# Side-chain swaps in a minibinder against an Alcanivoracaceae HPP family protein

The starting design is a 68-residue helical minibinder that lays its second and third helices against an HPP family protein from Alcanivoracaceae. Every structure and outcome here is computed, and none is measured.

Target sequence (possibly one domain of the protein): MKRIPAISALMTPFPWHLEASGTVAQARTLMMRQGIHHLPVTDSEHQVIGLVTLAALPDTPDALVDWVETVPCVDAHMRADQVLEMMAESHQSVVVIVHHDRLAGIFTWTDVCERFADHLREPFLPPDGDDAA

Starting binder: SEEDKEEIEKRMKQIEELFEKAKKDPNVYAKFGLAVLNLIVDFEDVLTSEFRNELVSMFEVLKALSEQ

The predicted pose of the binder on its target:
């Protein structure tokens, strides 16, 4: 990639999420079923309230909102290197991506691994008219 | 070029060091990812398939460890 892409090119768009009115049980079930470790939590207008992490959620009858953690939010047009630099400096393994203050995506270590590995595997197209000596 | 080859090898050594640290400390993940991104941005057209496969293998290992 000759230009640094926007984070929107690397993120998981339209991620699984729950509204703050949900429960810890609903979040745990969703994350376990879908095989995800981080779940954005939104208000009724799709604005990000924060994030829950599966490992930090006990088996409890509590409301989800009581377990929501503050998460870095970045705009979908922010450059990917700037996002990774911010994550490295703050020791963050996940950021939430927003557009017009609404949930647009999530960028996790799984995204880094999958997107970069896929890019590096991209097959070479042989040149047209290759000279078979 | 010869200058590019030397720089790529230098960066690959740095990335290998970050990989070994990242296997033990998830706080290193973003720094590892940033180092690889910068290598791709700077040298994508001249990365050998050997280096590409090595980087892919590193990501596969770290993904598997992160999912435990």

Binder helix 2 crosses the target's Ala80–Ala88 helix, while helix 3 follows the target's Trp109–Arg121 helix. The loop between them reaches the target's N-terminus. Each mutant is made from, and compared with, the best design so far, called the parent.

## N27S/R52F

Binder Asn27 rests against target His91. Binder Arg52 hydrogen-bonds to the backbone of target Leu120 and lies against Phe124. Predicted outcome: a large loss of affinity.

The mutant has no reliable docked structure. Phenylalanine cannot make arginine's hydrogen bond, which may matter, but the two swaps cannot be separated.

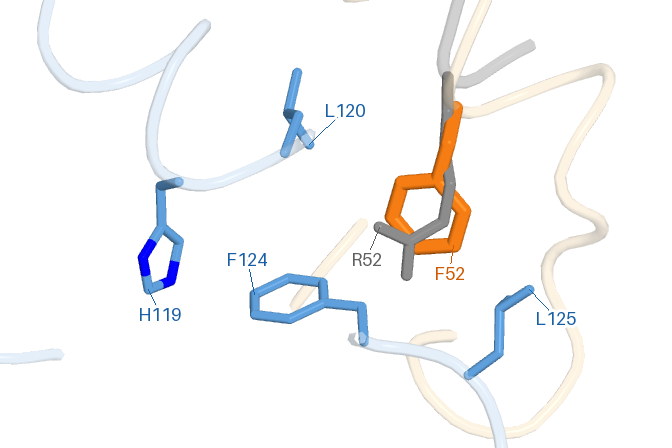
R52F near target His119, Leu120 and Phe124, with the old side chain gray, the new one orange and target residues blue. The close-ups each come from a single predicted structure, whose polar contacts are dashed; the text follows the consensus of the predictions, so the two can differ.

## R52S/K63R

This pair replaces Arg52 along with binder Lys63, which touches target Cys113 and forms a salt bridge with Glu114. R52S/K63R on the target: probable impairment.

Arg63 keeps lysine's contacts, whereas Ser52 only grazes target Leu120. Serine looks too short to reach the backbone, making it the likelier cause, though neither swap is tested alone.

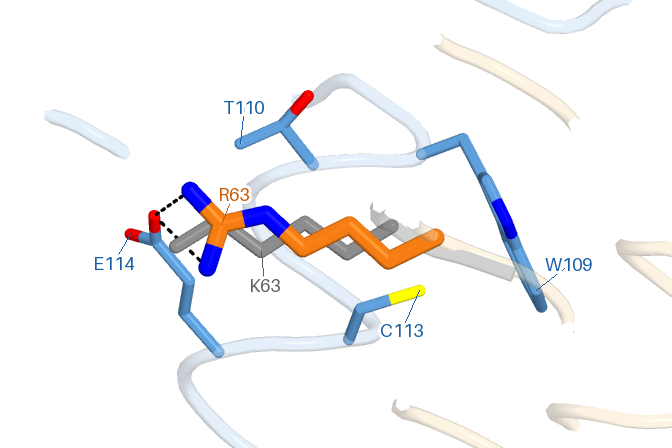
K63R beside target Cys113 and Glu114.

## N27Y

Here only Asn27, the neighbor of target His91, changes. The N27Y variant is a drop, predicted to bind worse.

Tyr27 still touches His91, so the contacts do not explain the loss. The larger ring finds no additional partner.

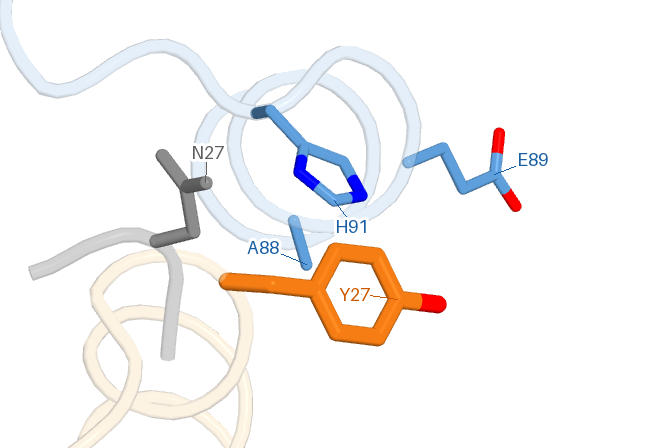
N27Y with target Ala88, Glu89 and His91.

## E44K/E60L

Binder Glu44 hydrogen-bonds to target His119 and the Met1 backbone, and binder Glu60 pairs with target Arg121. If both swaps were made, binding would probably be severely compromised.

Lys44 merely brushes target Met1 and Phe124, and Leu60 hardly reaches Arg121. Binder Asp45 also loses its salt bridge to target Lys2. Removing two acids and adding a positive charge plausibly suits these basic patches poorly.

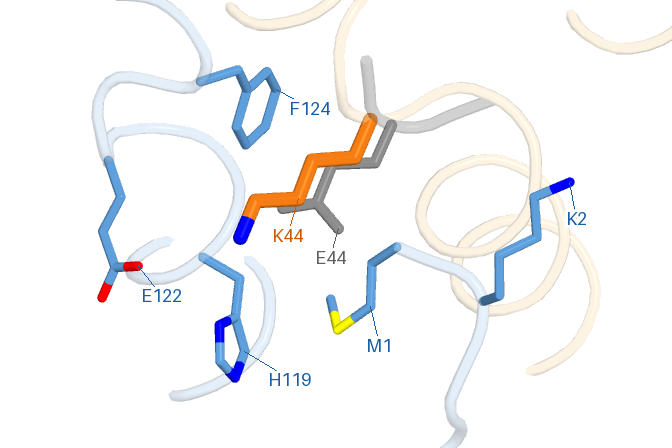
E44K near target Met1, Lys2 and His119.

## L62N

Binder Leu62, on helix 3, sits against target Trp109. Predicted outcome: a steep loss of affinity.

Asn62 makes only glancing contact with target Trp109 and Cys113. A polar amide is probably a poor substitute for leucine's nonpolar surface against the indole ring.

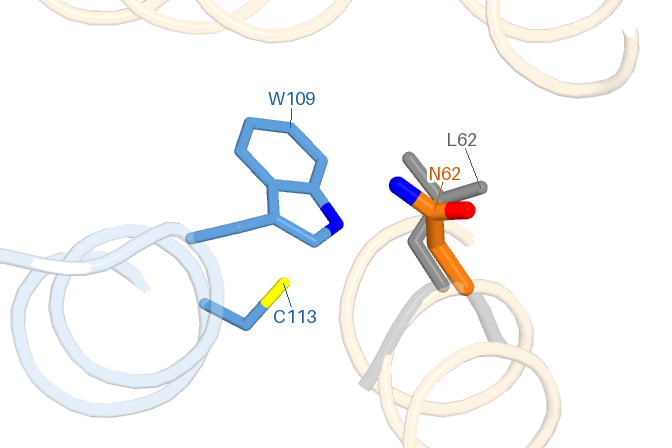
L62N beside target Trp109 and Cys113.

## I40W/K63R

Binder Ile40 contacts target Met1, His119 and Leu120, while Lys63 pairs with target Glu114. I40W/K63R on the target: probable severe impairment.

No dependable binding arrangement emerges. Arg63 kept its contacts in the earlier mutant, so suspicion falls on tryptophan being too bulky for position 40.

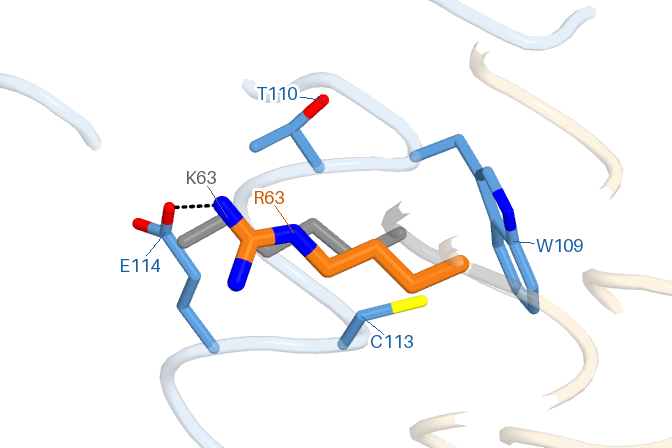
K63R with target Trp109, Thr110, Cys113 and Glu114.

## I40A

This swap shortens Ile40 where it meets target Met1, His119 and Leu120. The I40A variant is a drop, expected to bind far worse.

Again the binder has no convincing placement, this time from a single swap. Alanine likely leaves a gap, so together with the tryptophan result this suggests a need for a medium-sized hydrophobic side chain.

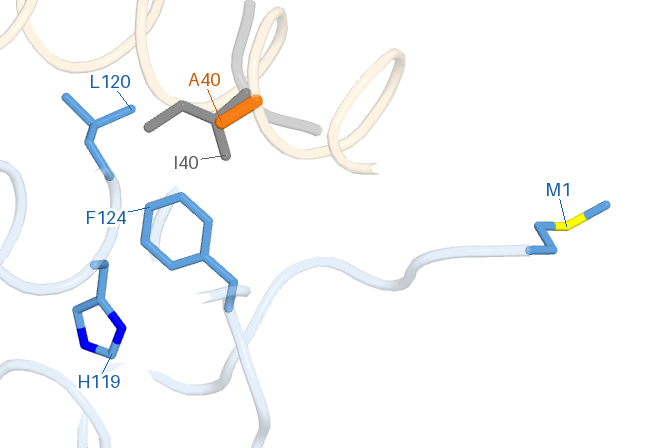
I40A near target Met1, His119 and Leu120.

## A30G/F59A

Binder Ala30 faces target Met87 and Ala88, and binder Phe59 covers target Cys113, Phe116 and Leu120. If both were trimmed this way, binding would probably be badly compromised.

The predicted complex is too uncertain to read contacts from. Both swaps remove nonpolar surface, and glycine can loosen a helix, so either could be responsible.

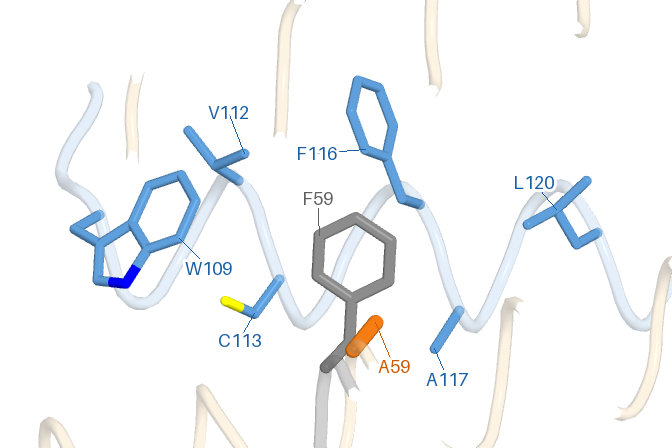
F59A facing target Cys113, Phe116 and Leu120.

## N27I

A branched hydrophobic residue replaces Asn27 beside target His91. Predicted outcome: loss of affinity.

Ile27 keeps that contact, leaving no obvious structural cause. As with tyrosine, extra hydrophobic surface seems to go unrewarded here.

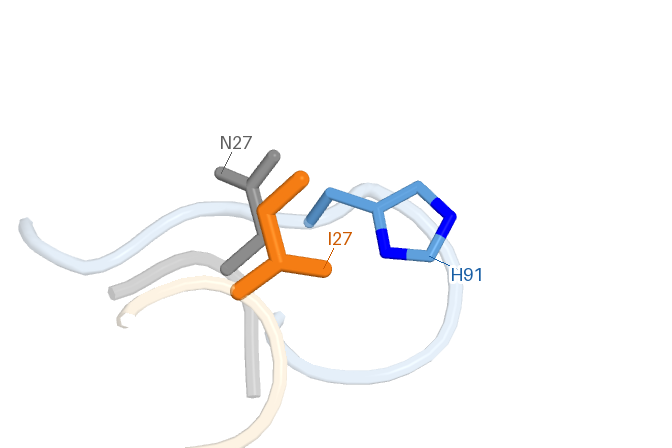
N27I next to target His91.

## Y29P/L37F

Binder Tyr29 leans on target Trp109, and binder Leu37 nestles among target Ala80, Asp81, Leu84 and Phe116. Y29P/L37F on the target: probable heavy impairment.

Pro29 still meets Trp109. Phe37 loses Asp81 but reaches target Ile4, Pro5 and Leu10, so having more neighbors is no guarantee of a better design. Proline may disturb helix 2, or the ring may crowd its site.

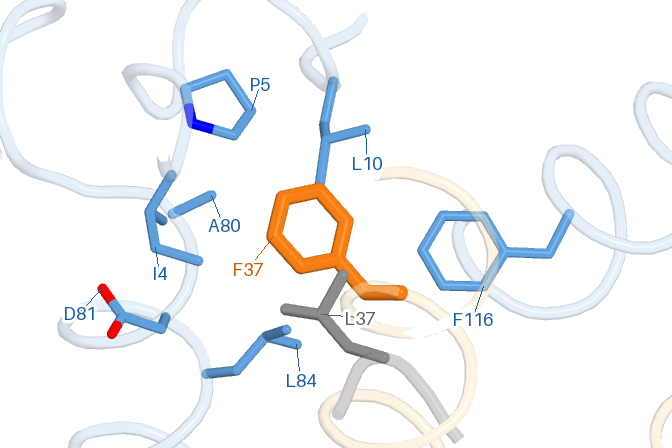
L37F among target Ile4, Pro5, Leu10, Ala80, Leu84 and Phe116.

## K63H

Histidine replaces Lys63, which touches target Cys113 and is salt-bridged to Glu114. The K63H variant is a keeper, predicted to bind better, and becomes the parent.

His63 retains Cys113 but gives up the salt bridge, while binder Phe59 picks up target Trp109 and Val112. The shorter side chain may let helix 3 settle more snugly, outweighing the lost charge pair.

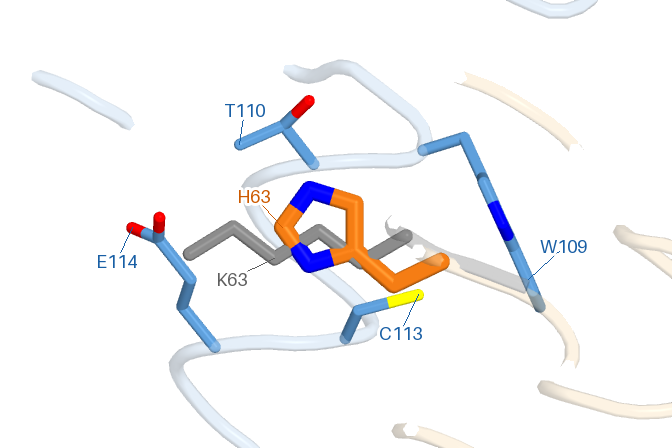
K63H beside target Cys113 and Glu114.

## A30M/F59L

In the new parent, Ala30 touches target Met87 and Ala88, and Phe59 spans target Trp109, Val112, Cys113, Phe116 and Leu120. If these swaps were made, binding would probably be improved, so both carry forward with His63.

Met30 keeps alanine's partners and extends to target Ser93, Trp109 and Val112. Leu59 contacts target Phe116 and Ala117, binder Val36 gains Phe116, and His63 now touches Glu114. Flexible methionine appears to fill hydrophobic space that alanine cannot reach, although this pair alone cannot assign the credit.

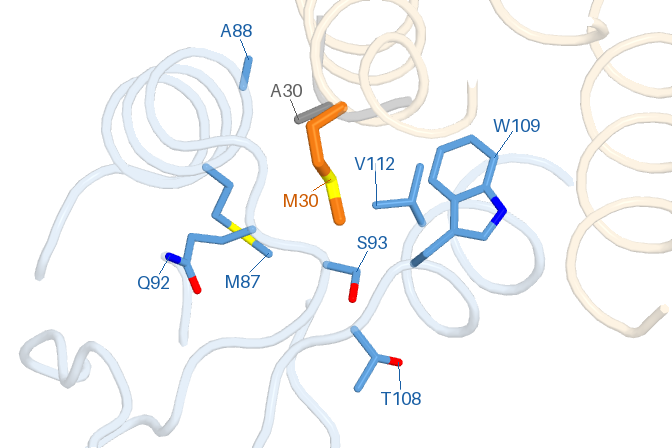
A30M with target Met87, Ala88, Ser93, Trp109 and Val112.

## Y29N/V41D

Binder Tyr29 contacts target Trp109, and binder Val41 contacts target Ile4. Predicted outcome: essentially no change in affinity, so the parent stays.

Both polar replacements keep those partners. These positions may be exposed enough that hydrophobic character matters little, unless the two effects cancel.

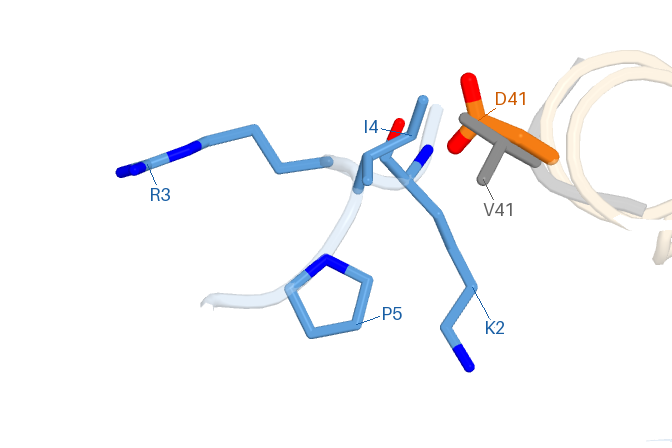
V41D near target Lys2, Arg3, Ile4 and Pro5.

## L55I

Binder Leu55 lies against target Leu120. L55I on the target: a probable wash, and the swap is not kept.

Ile55 holds the same contact, as suits a hydrophobic residue of equal size. Elsewhere, binder Lys5 meets target Ala133 and binder Glu44 regains its hydrogen bond to the target's Met1 backbone, with no evident benefit.

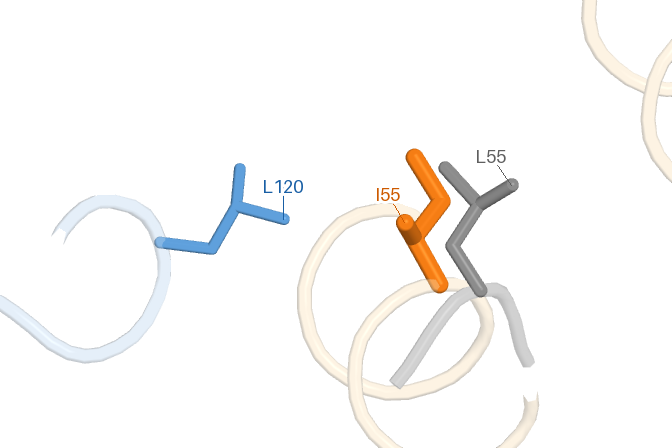
L55I against target Leu120.

## V56F

Binder Val56 sits among target Ala117, Leu120 and Arg121. The V56F variant is a drop, predicted to bind much worse.

Phe56 has the same neighbors, but binder Glu60 loses its salt bridge to Arg121. Binder Leu59 shifts from target Ala117 to Cys113, and binder Phe32 gains target Trp109. The ring probably takes up too much room and displaces helix 3.

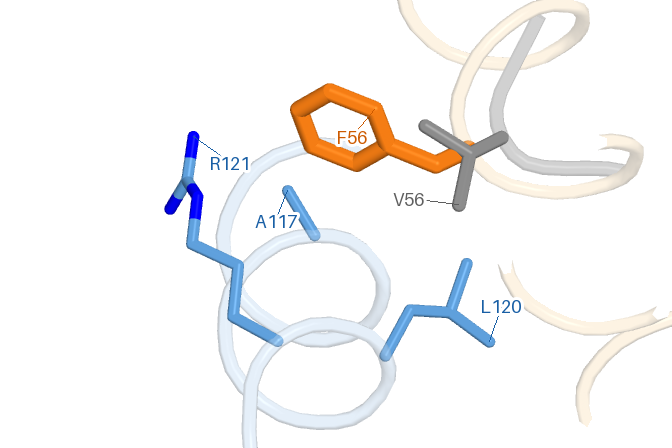
V56F among target Ala117, Leu120 and Arg121.

## N27R

Asn27, still beside target His91, becomes a long, charged residue. If N27R were made, binding would probably be about the same, so asparagine stays.

Arg27 also touches His91. Its tolerance hints that polarity matters more than size here, though tyrosine and isoleucine were tried on an earlier parent.

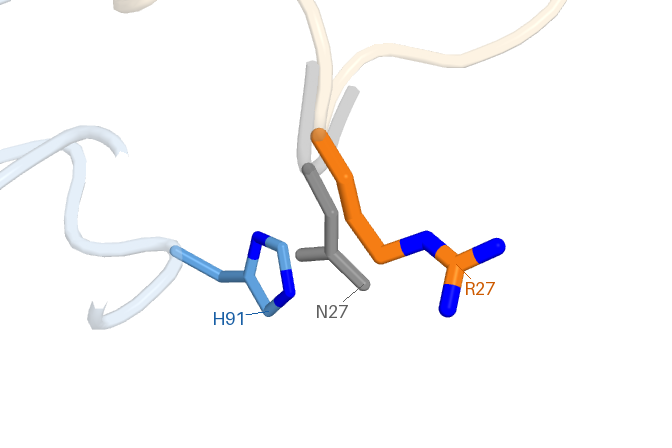
N27R next to target His91.

## L59F/H63K

These swaps restore two starting residues. Binder Leu59 touches target Phe116 and Ala117, and His63 touches target Cys113 and Glu114. Predicted outcome: no appreciable change in affinity, and the parent is retained.

Phe59 contacts target Trp109, Val112, Cys113 and Phe116, and Lys63 recovers its salt bridge. Binder Arg52 regains target Phe124, while binder Val36 loses Phe116. This mutant is simply the starting design plus A30M, so its matching the parent suggests that Met30 can deliver the gain by itself.

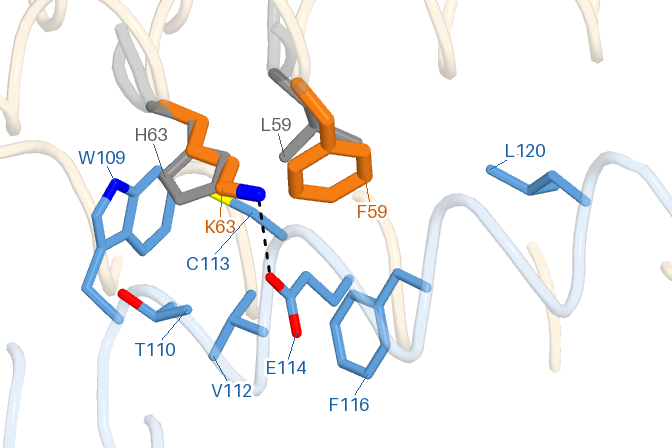
L59F/H63K along target Trp109, Val112, Cys113, Glu114 and Phe116.

## The final design

The best design is A30M/F59L/K63H. It is predicted to bind far better than the start, with a confidently modelled interface.

Final sequence: SEEDKEEIEKRMKQIEELFEKAKKDPNVYMKFGLAVLNLIVDFEDVLTSEFRNELVSMLEVLHALSEQ

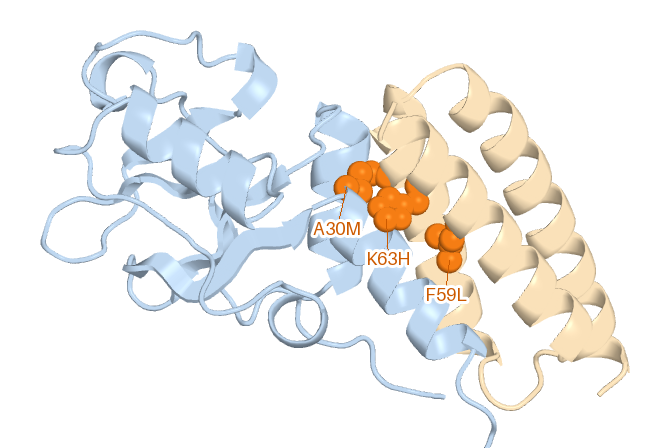
The final complex, with the target pale blue, the binder pale orange and the changed side chains as orange spheres.

## What this target wants

The predictions favor well-fitted hydrophobic side chains along both binder helices. That means methionine at 30 reaching toward target Trp109 and Val112, isoleucine at 40 against target Leu120, compact valine at 56, and leucine at 62 on Trp109. Binder Leu34 and Leu37 cover target Leu84, though neither was tested alone. Position 55 accepts leucine or isoleucine, and with Met30 present, Leu59/His63 and Phe59/Lys63 do about equally well.

Around that core, the predictions favor keeping binder Glu44 and Asp45 near target Lys2, Glu60 opposite target Arg121, and Arg52 at the target's Leu120 backbone. The evidence for these comes from paired swaps and modelled contacts. Position 27 does best with asparagine or arginine, while 29 and 41 tolerate a polar pair.

Avoid a large ring at 56, a polar amide at 62, alanine at 40, and tyrosine or isoleucine at 27. Tryptophan at 40, proline at 29, phenylalanine at 37 and trimming 30 and 59 together are also suspect, although each appears only in a double mutant.